A minibinder for an actinomycete cupin

The starting design is an 80-residue minibinder that lays two helices across the strands and an adjoining loop of its target, a cupin type-2 domain-containing protein from Actinomycetes. All structures and binding effects described here are computed predictions; none was measured.

Target: MSAPSLGQHVMVGKLPTTFEVLADQVADAYSVVRQIIPPAVLMLPHTHENEDQVAIVLRGHLGVLVGAREWTVGPGEIAVRPRGLVHSVWNATSEDVEILEITSPGGFEHYFVSMGDLTARDALAQAPQLAAEWRISQSPEIAARLAEQFGVAL

Starting design: DEDEDDDDDEEFDEEDSKKGGKGFKYVLKLLKKNNFDDDDEFDDEDDEEYGLTPKEKKVAKKHYRHLRRVIKRIIKEREK

Backbone model:
Amino acid sequence: MSAPSLGQHVMVGKLPTTFEVLADQVADAYSVVRQIIPPAVLMLPHTHENEDQVAIVLRGHLGVLVGAREWTVGPGEIAVRPRGLVHSVWNATSEDVEILEITSPGGFEHYFVSMGDLTARDALAQAPQLAAEWRISQSPEIAARLAEQFGVAL
Amino acid sequence: DEDEDDDDDEEFDEEDSKKGGKGFKYVLKLLKKNNFDDDDEFDDEDDEEYGLTPKEKKVAKKHYRHLRRVIKRIIKEREK
């Protein structure tokens, strides 16, 4: 439905999100959003068929799952989340985590703006269909394990 | 410097964008190595492990410099 504008702000679920680089600025090579991950928030573990993602942590300490590996990423550090591997991020701390989310190739900003629209319309029940359209598979059983382990929630 | 290149937008063509996977991993290596400062030093260490041609490396370095400028701008805005 919508195309994002540079500098636009949306809520992607619980995450304040700002569009920092749109794919058309870089010949579809990548896109960048800036996100704040509030305390106790867990992103639903998922696997991309078509995208690699990288988080650069600007502030705070981010929990990261990639495949079977779990670790923590702090300010100035990078978490690489390749396509084909399940990944998730969470904030198990009491302070906000702020990241740059770089997605390659470009075009994924349309997924983020679509999630923003679902969030604004209180229609997140449609998020699984949107994920399927983007060939993103979801792993809710892993979510339950991480939630209990780290005291975080979707 | 290359930031003042009048046609920098035109150097992101369709062929270059379709190679995001390998080229993007190289960009990430550069980001980690240079810690977001003005250090633009590029060397040949481990470059062949990414499978990039000289042209592909050139495009990836342009992406790296663009990302670095974006990151520095965001960090600077947060300090104000």

The binder's first helix sets Phe24, Leu28 and Lys32 against the strands, while its second runs from His63, beside target Tyr30, to Arg78, beside target Glu98. Each trial alters the parent, meaning the best design so far.

Trial 1. With proline in place of Phe24, the binder is predicted to be inferior to the parent. The phenyl ring rests on target Ile102 and Ser104, but the variant cannot be placed reliably. Proline probably both removes that packing and distorts the first helix.

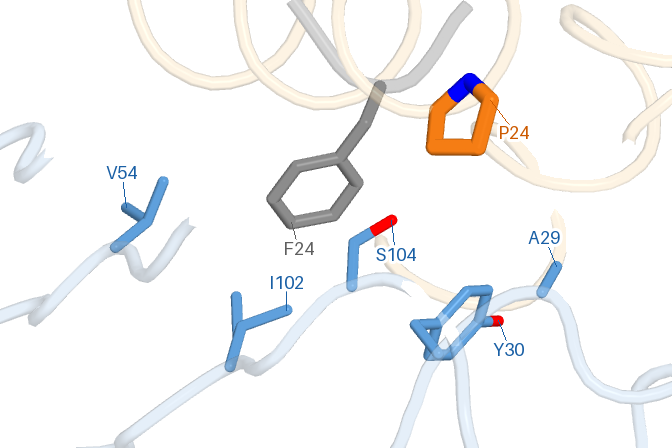
Proline in place of Phe24 near target Ile102 and Ser104, with the old side chain gray, the new one orange and target residues blue. Dashes in these pictures mark polar contacts in a single prediction; some don't hold up in repeat predictions, and the text doesn't count them.

Trial 2. For glutamine in place of Gly21, the computed result is parity, so the parent stays. Glycine only grazes target Asp52, whereas glutamine hydrogen-bonds to the backbone of target Asp28 and meets Ala29 and Pro105. Added contacts need not bring a gain.

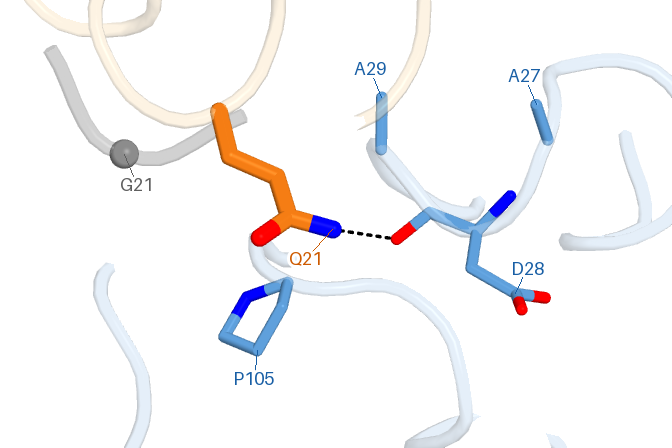
Glutamine in place of Gly21 near target Asp28, Ala29 and Pro105, with the old binder overlaid on the new pose.

Trial 3. Leucine in place of Asp13, tryptophan in place of Gly20 and phenylalanine in place of His63 are together predicted to harm binding, and no reliable pose emerges. In the parent, Asp13 brushes target Ala27, the Gly20 backbone hydrogen-bonds to target Ser104, and His63 lies against target Ala29 and Tyr30. Tryptophan may crowd a close approach, but no swap is isolated.

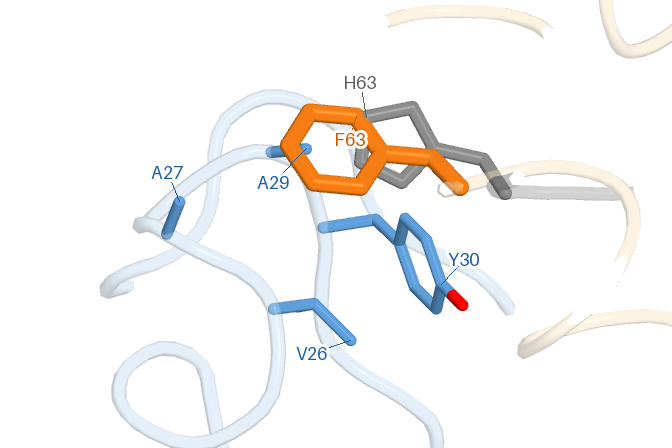
Phenylalanine in place of His63 near target Ala29 and Tyr30.

Trial 4. With glutamine in place of Leu67, the target is expected to associate far less readily with the binder. Leucine contacts the ring of target Tyr30, and the variant has no dependable pose. A polar amide is probably a poor partner for this greasy surface.

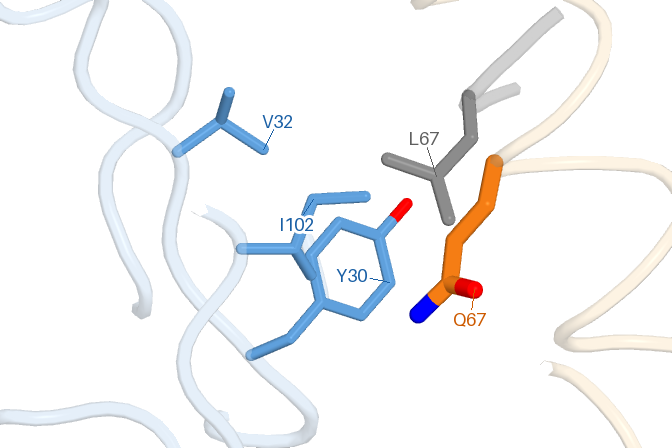
Glutamine in place of Leu67 near target Tyr30, Val32 and Ile102.

Trial 5. A variant with tryptophan in place of Phe12, isoleucine in place of His66 and lysine in place of Arg73 is predicted to bind less tightly. The original residues respectively cover target Val26 and Ala27, hydrogen-bond to target Tyr30, and form a salt bridge with target Glu20. The variant's placement is uncertain, and the loss cannot be assigned to one swap.

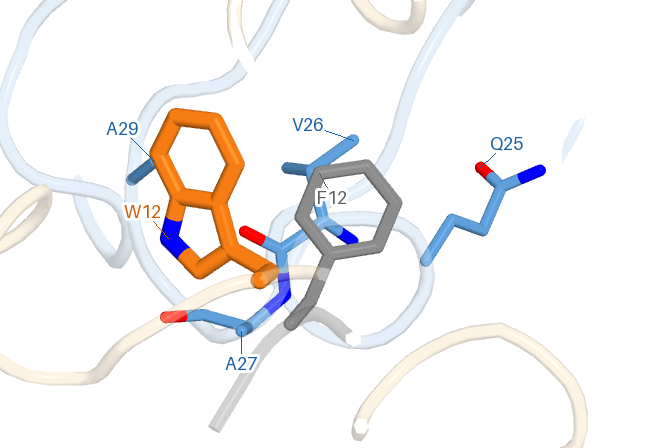
Tryptophan in place of Phe12 near target Val26 and Ala27.

Trial 6. With threonine in place of Asp13 and valine in place of Leu28, the model gives a superior binder, which becomes the parent. Threonine, like aspartate, only skims target Ala27. Valine keeps leucine's contact with target Val54 but no longer reaches Val80. These contacts do not explain the gain, which belongs to the pair.

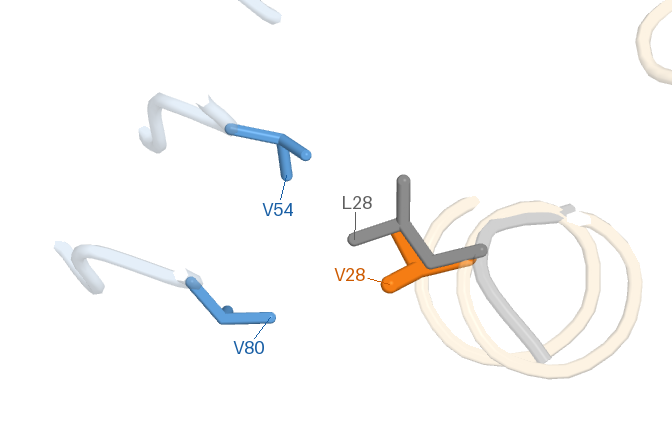
Valine in place of Leu28 near target Val54 and Val80.

Trial 7. For serine in place of Phe12, phenylalanine in place of Leu31 and glutamate in place of Arg78, the computed result is a loss. Serine gives up target Val26, while phenylalanine firms up a marginal contact with target Ile56. Glutamate trades arginine's salt bridge with target Glu98 for one with Arg34, and now sits near Glu98 as a like charge. Lost packing and repulsion are both plausible causes.

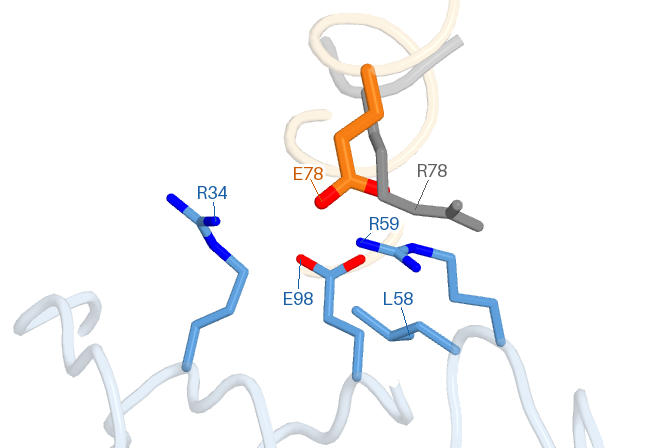
Glutamate in place of Arg78 near target Arg34, Leu58, Arg59 and Glu98.

Trial 8. Leucine in place of Phe24 together with arginine in place of Lys32 is predicted to be very harmful. In the parent, Phe24 spans target Asp52, Val54, Ile102 and Ser104, and Lys32 leans on target Ile78. The variant yields no trustworthy pose, and this trial cannot separate the swaps.

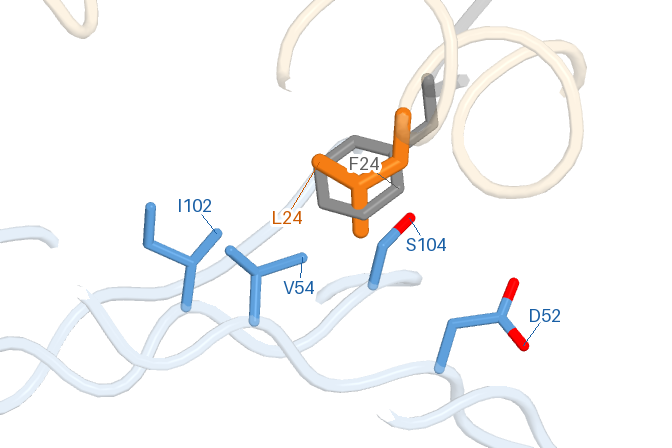
Leucine in place of Phe24 near target Asp52, Val54, Ile102 and Ser104.

Trial 9. With leucine in place of Phe24 as the only swap, association is expected to be weaker. Of the ring's partners, leucine retains only target Val54, and the hydrogen bonds from binder His63 and His66 to target Tyr30 also disappear. Leucine seems too small for this site. The loss is milder than in trial 8, suggesting that Arg32 adds to the damage there.

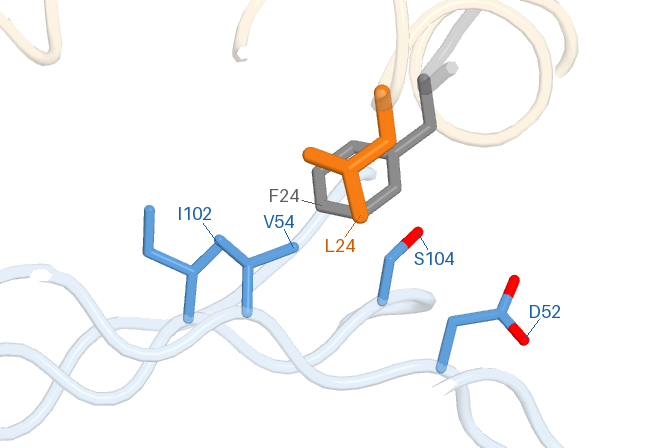
Leucine in place of Phe24 beside target Val54, with Asp52, Ile102 and Ser104 also drawn.

Trial 10. A variant with tyrosine in place of Phe12, leucine in place of Phe24 and serine in place of Arg78 is predicted to bind far less tightly, with no settled pose. Leucine is already costly alone. Serine cannot reproduce the salt bridge to target Glu98, and tyrosine brings a hydroxyl toward target Val26; either might deepen the loss.

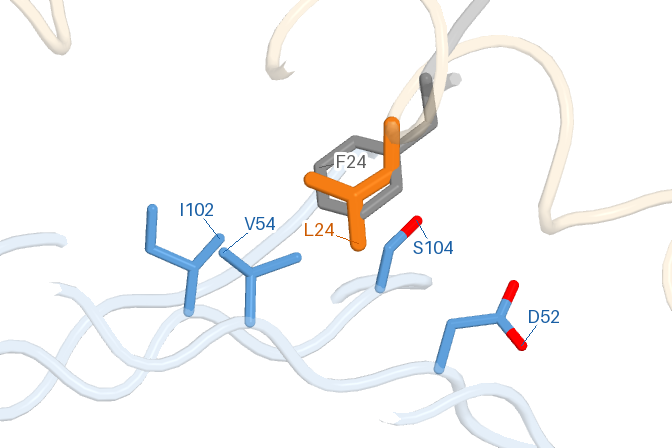
Leucine in place of Phe24, shown with target Asp52, Val54, Ile102 and Ser104.

Trial 11. With methionine in place of Leu31, the binder is computed to be inferior. Leucine lightly touches target Ile56, Ile78 and Ile102. Methionine settles against Ile102, but binder Val28 loses target Val54, so the longer chain may disturb neighboring packing.

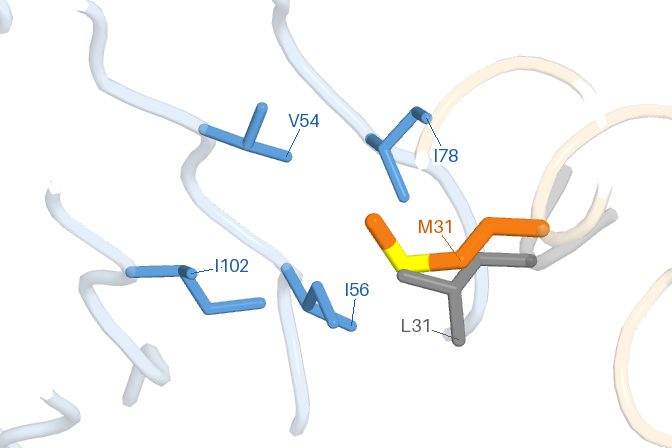
Methionine in place of Leu31 near target Val54, Ile56, Ile78 and Ile102.

Trial 12. For phenylalanine in place of His66, the predicted result is a gain, and this variant becomes the parent. Phenylalanine keeps the contacts with target Val21 and Val26 but forfeits the hydrogen bond to Tyr30. Binder His63 now reaches target Val26 and bonds to Tyr30 through its side chain instead of its backbone. A nonpolar ring probably suits the valines better than imidazole does.

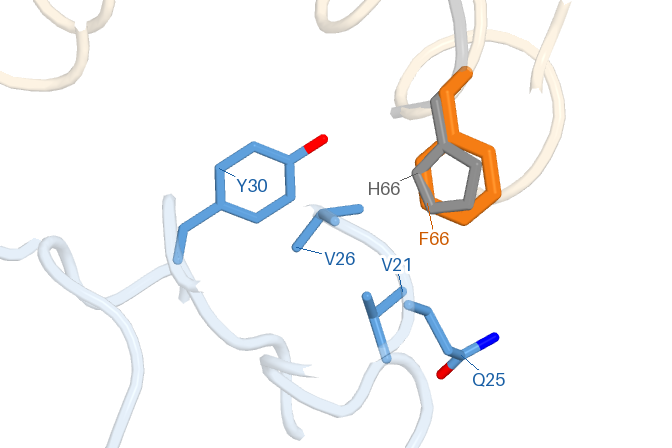
Phenylalanine in place of His66 near target Val21, Val26 and Tyr30.

Trial 13. Isoleucine in place of Lys19, glutamine in place of Gly21 and tyrosine in place of Phe42 are together predicted to be beneficial, and all are carried forward. None of the old residues has a steady contact. Isoleucine now meets target Ala29, glutamine hydrogen-bonds to target Asp52 and touches Arg83, and tyrosine stays clear of the target. Glutamine alone made no difference on an earlier parent, so the credit remains with the group.

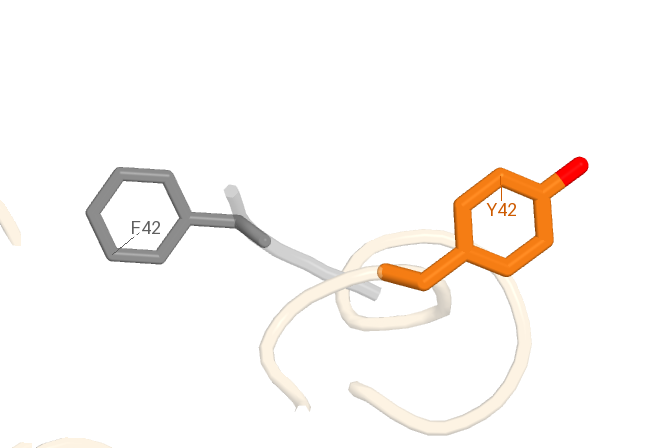
Tyrosine in place of Phe42, with the old binder overlaid on the new pose and no target residue near enough to draw.

Trial 14. With glutamine in place of Lys32, the target is expected to associate about as readily as before, and the parent is retained. Both side chains lie against target Ile78, although binder Phe36 loses target Ile56 and Gly76. The positive charge appears dispensable here.

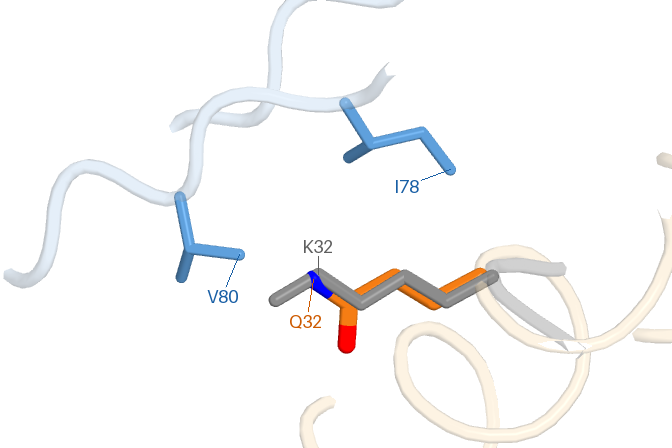
Glutamine in place of Lys32 near target Ile78 and Val80.

Trial 15. Taken alone on the current parent, leucine in place of Phe24 is predicted to bind less tightly. It again holds target Val54 while giving up Asp52, Ile102 and Ser104. New hydrogen bonds from binder Ser17 to the backbone of target Ala27 and Ala29 apparently cannot compensate for the missing ring.

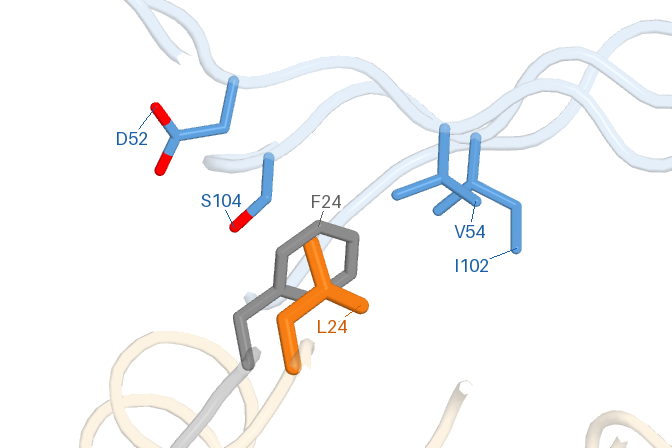
Leucine in place of Phe24 among target Asp52, Val54, Ile102 and Ser104.

Trial 16. With glutamate in place of Leu67, the model gives a far inferior binder with no reliable placement. Leucine in this parent touches target Tyr30 and Ile102. Burying a carboxylate there would be costly, and the similar result with neutral glutamine points to polarity more than charge alone.

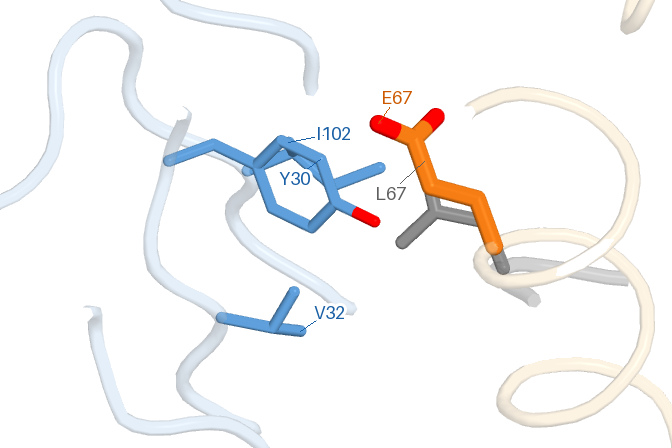
Glutamate in place of Leu67 near target Tyr30, Val32 and Ile102.

Trial 17. For glycine in place of Ser17, the computed result is a gain, and the swap is kept. Serine rests on target Ala27, whereas glycine only skims Val26, Ala27 and Ala29. Binder Ile19 loses target Ala29, while binder Gln21 leaves target Arg83 to meet Ala29 and Pro105 and hydrogen-bond to the Asp28 backbone. Removing the side chain may let the helix settle differently against this loop.

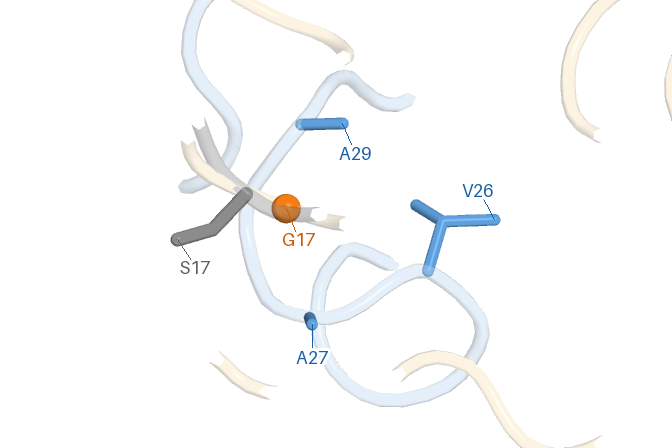
Glycine in place of Ser17 near target Val26, Ala27 and Ala29.

The design from trial 17 is the best overall, predicted to bind far better than the start and with a confidently modelled interface. It carries Thr13, Gly17, Ile19, Gln21, Val28, Tyr42 and Phe66.

Final design: DEDEDDDDDEEFTEEDGKIGQKGFKYVVKLLKKNNFDDDDEYDDEDDEEYGLTPKEKKVAKKHYRFLRRVIKRIIKEREK

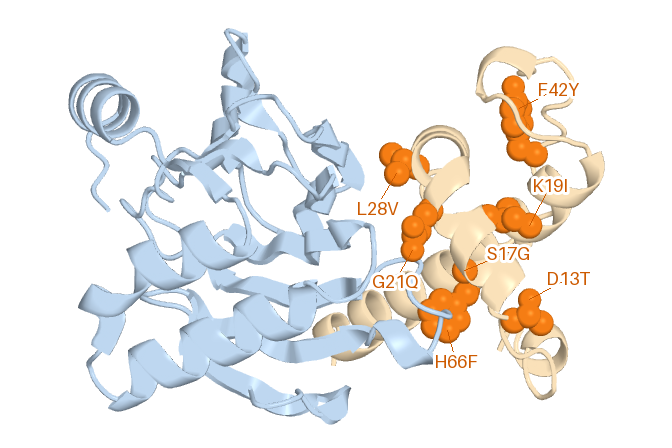
The final complex, with the target pale blue, the binder pale orange and side chains that differ from the start as orange spheres.

Against this target, the predictions favor a nonpolar core: binder Phe24 over target Val54 and Ile102, Leu67 against target Tyr30, and Phe66 on target Val21 and Val26. Binder Ile71, Ile74 and Ile75 extend it across target Ile56, Leu100 and Leu58, though they were never varied. Beside the target loop around Ala27, glycine is preferred to serine at binder position 17. Binder Gln21 and His63 supply hydrogen bonds and Arg78 a salt bridge to target Glu98, but their individual worth is unproven, and position 32 accepts lysine or glutamine. The predictions argue against leucine or proline at binder position 24, polar or acidic side chains at 67, and methionine at 31.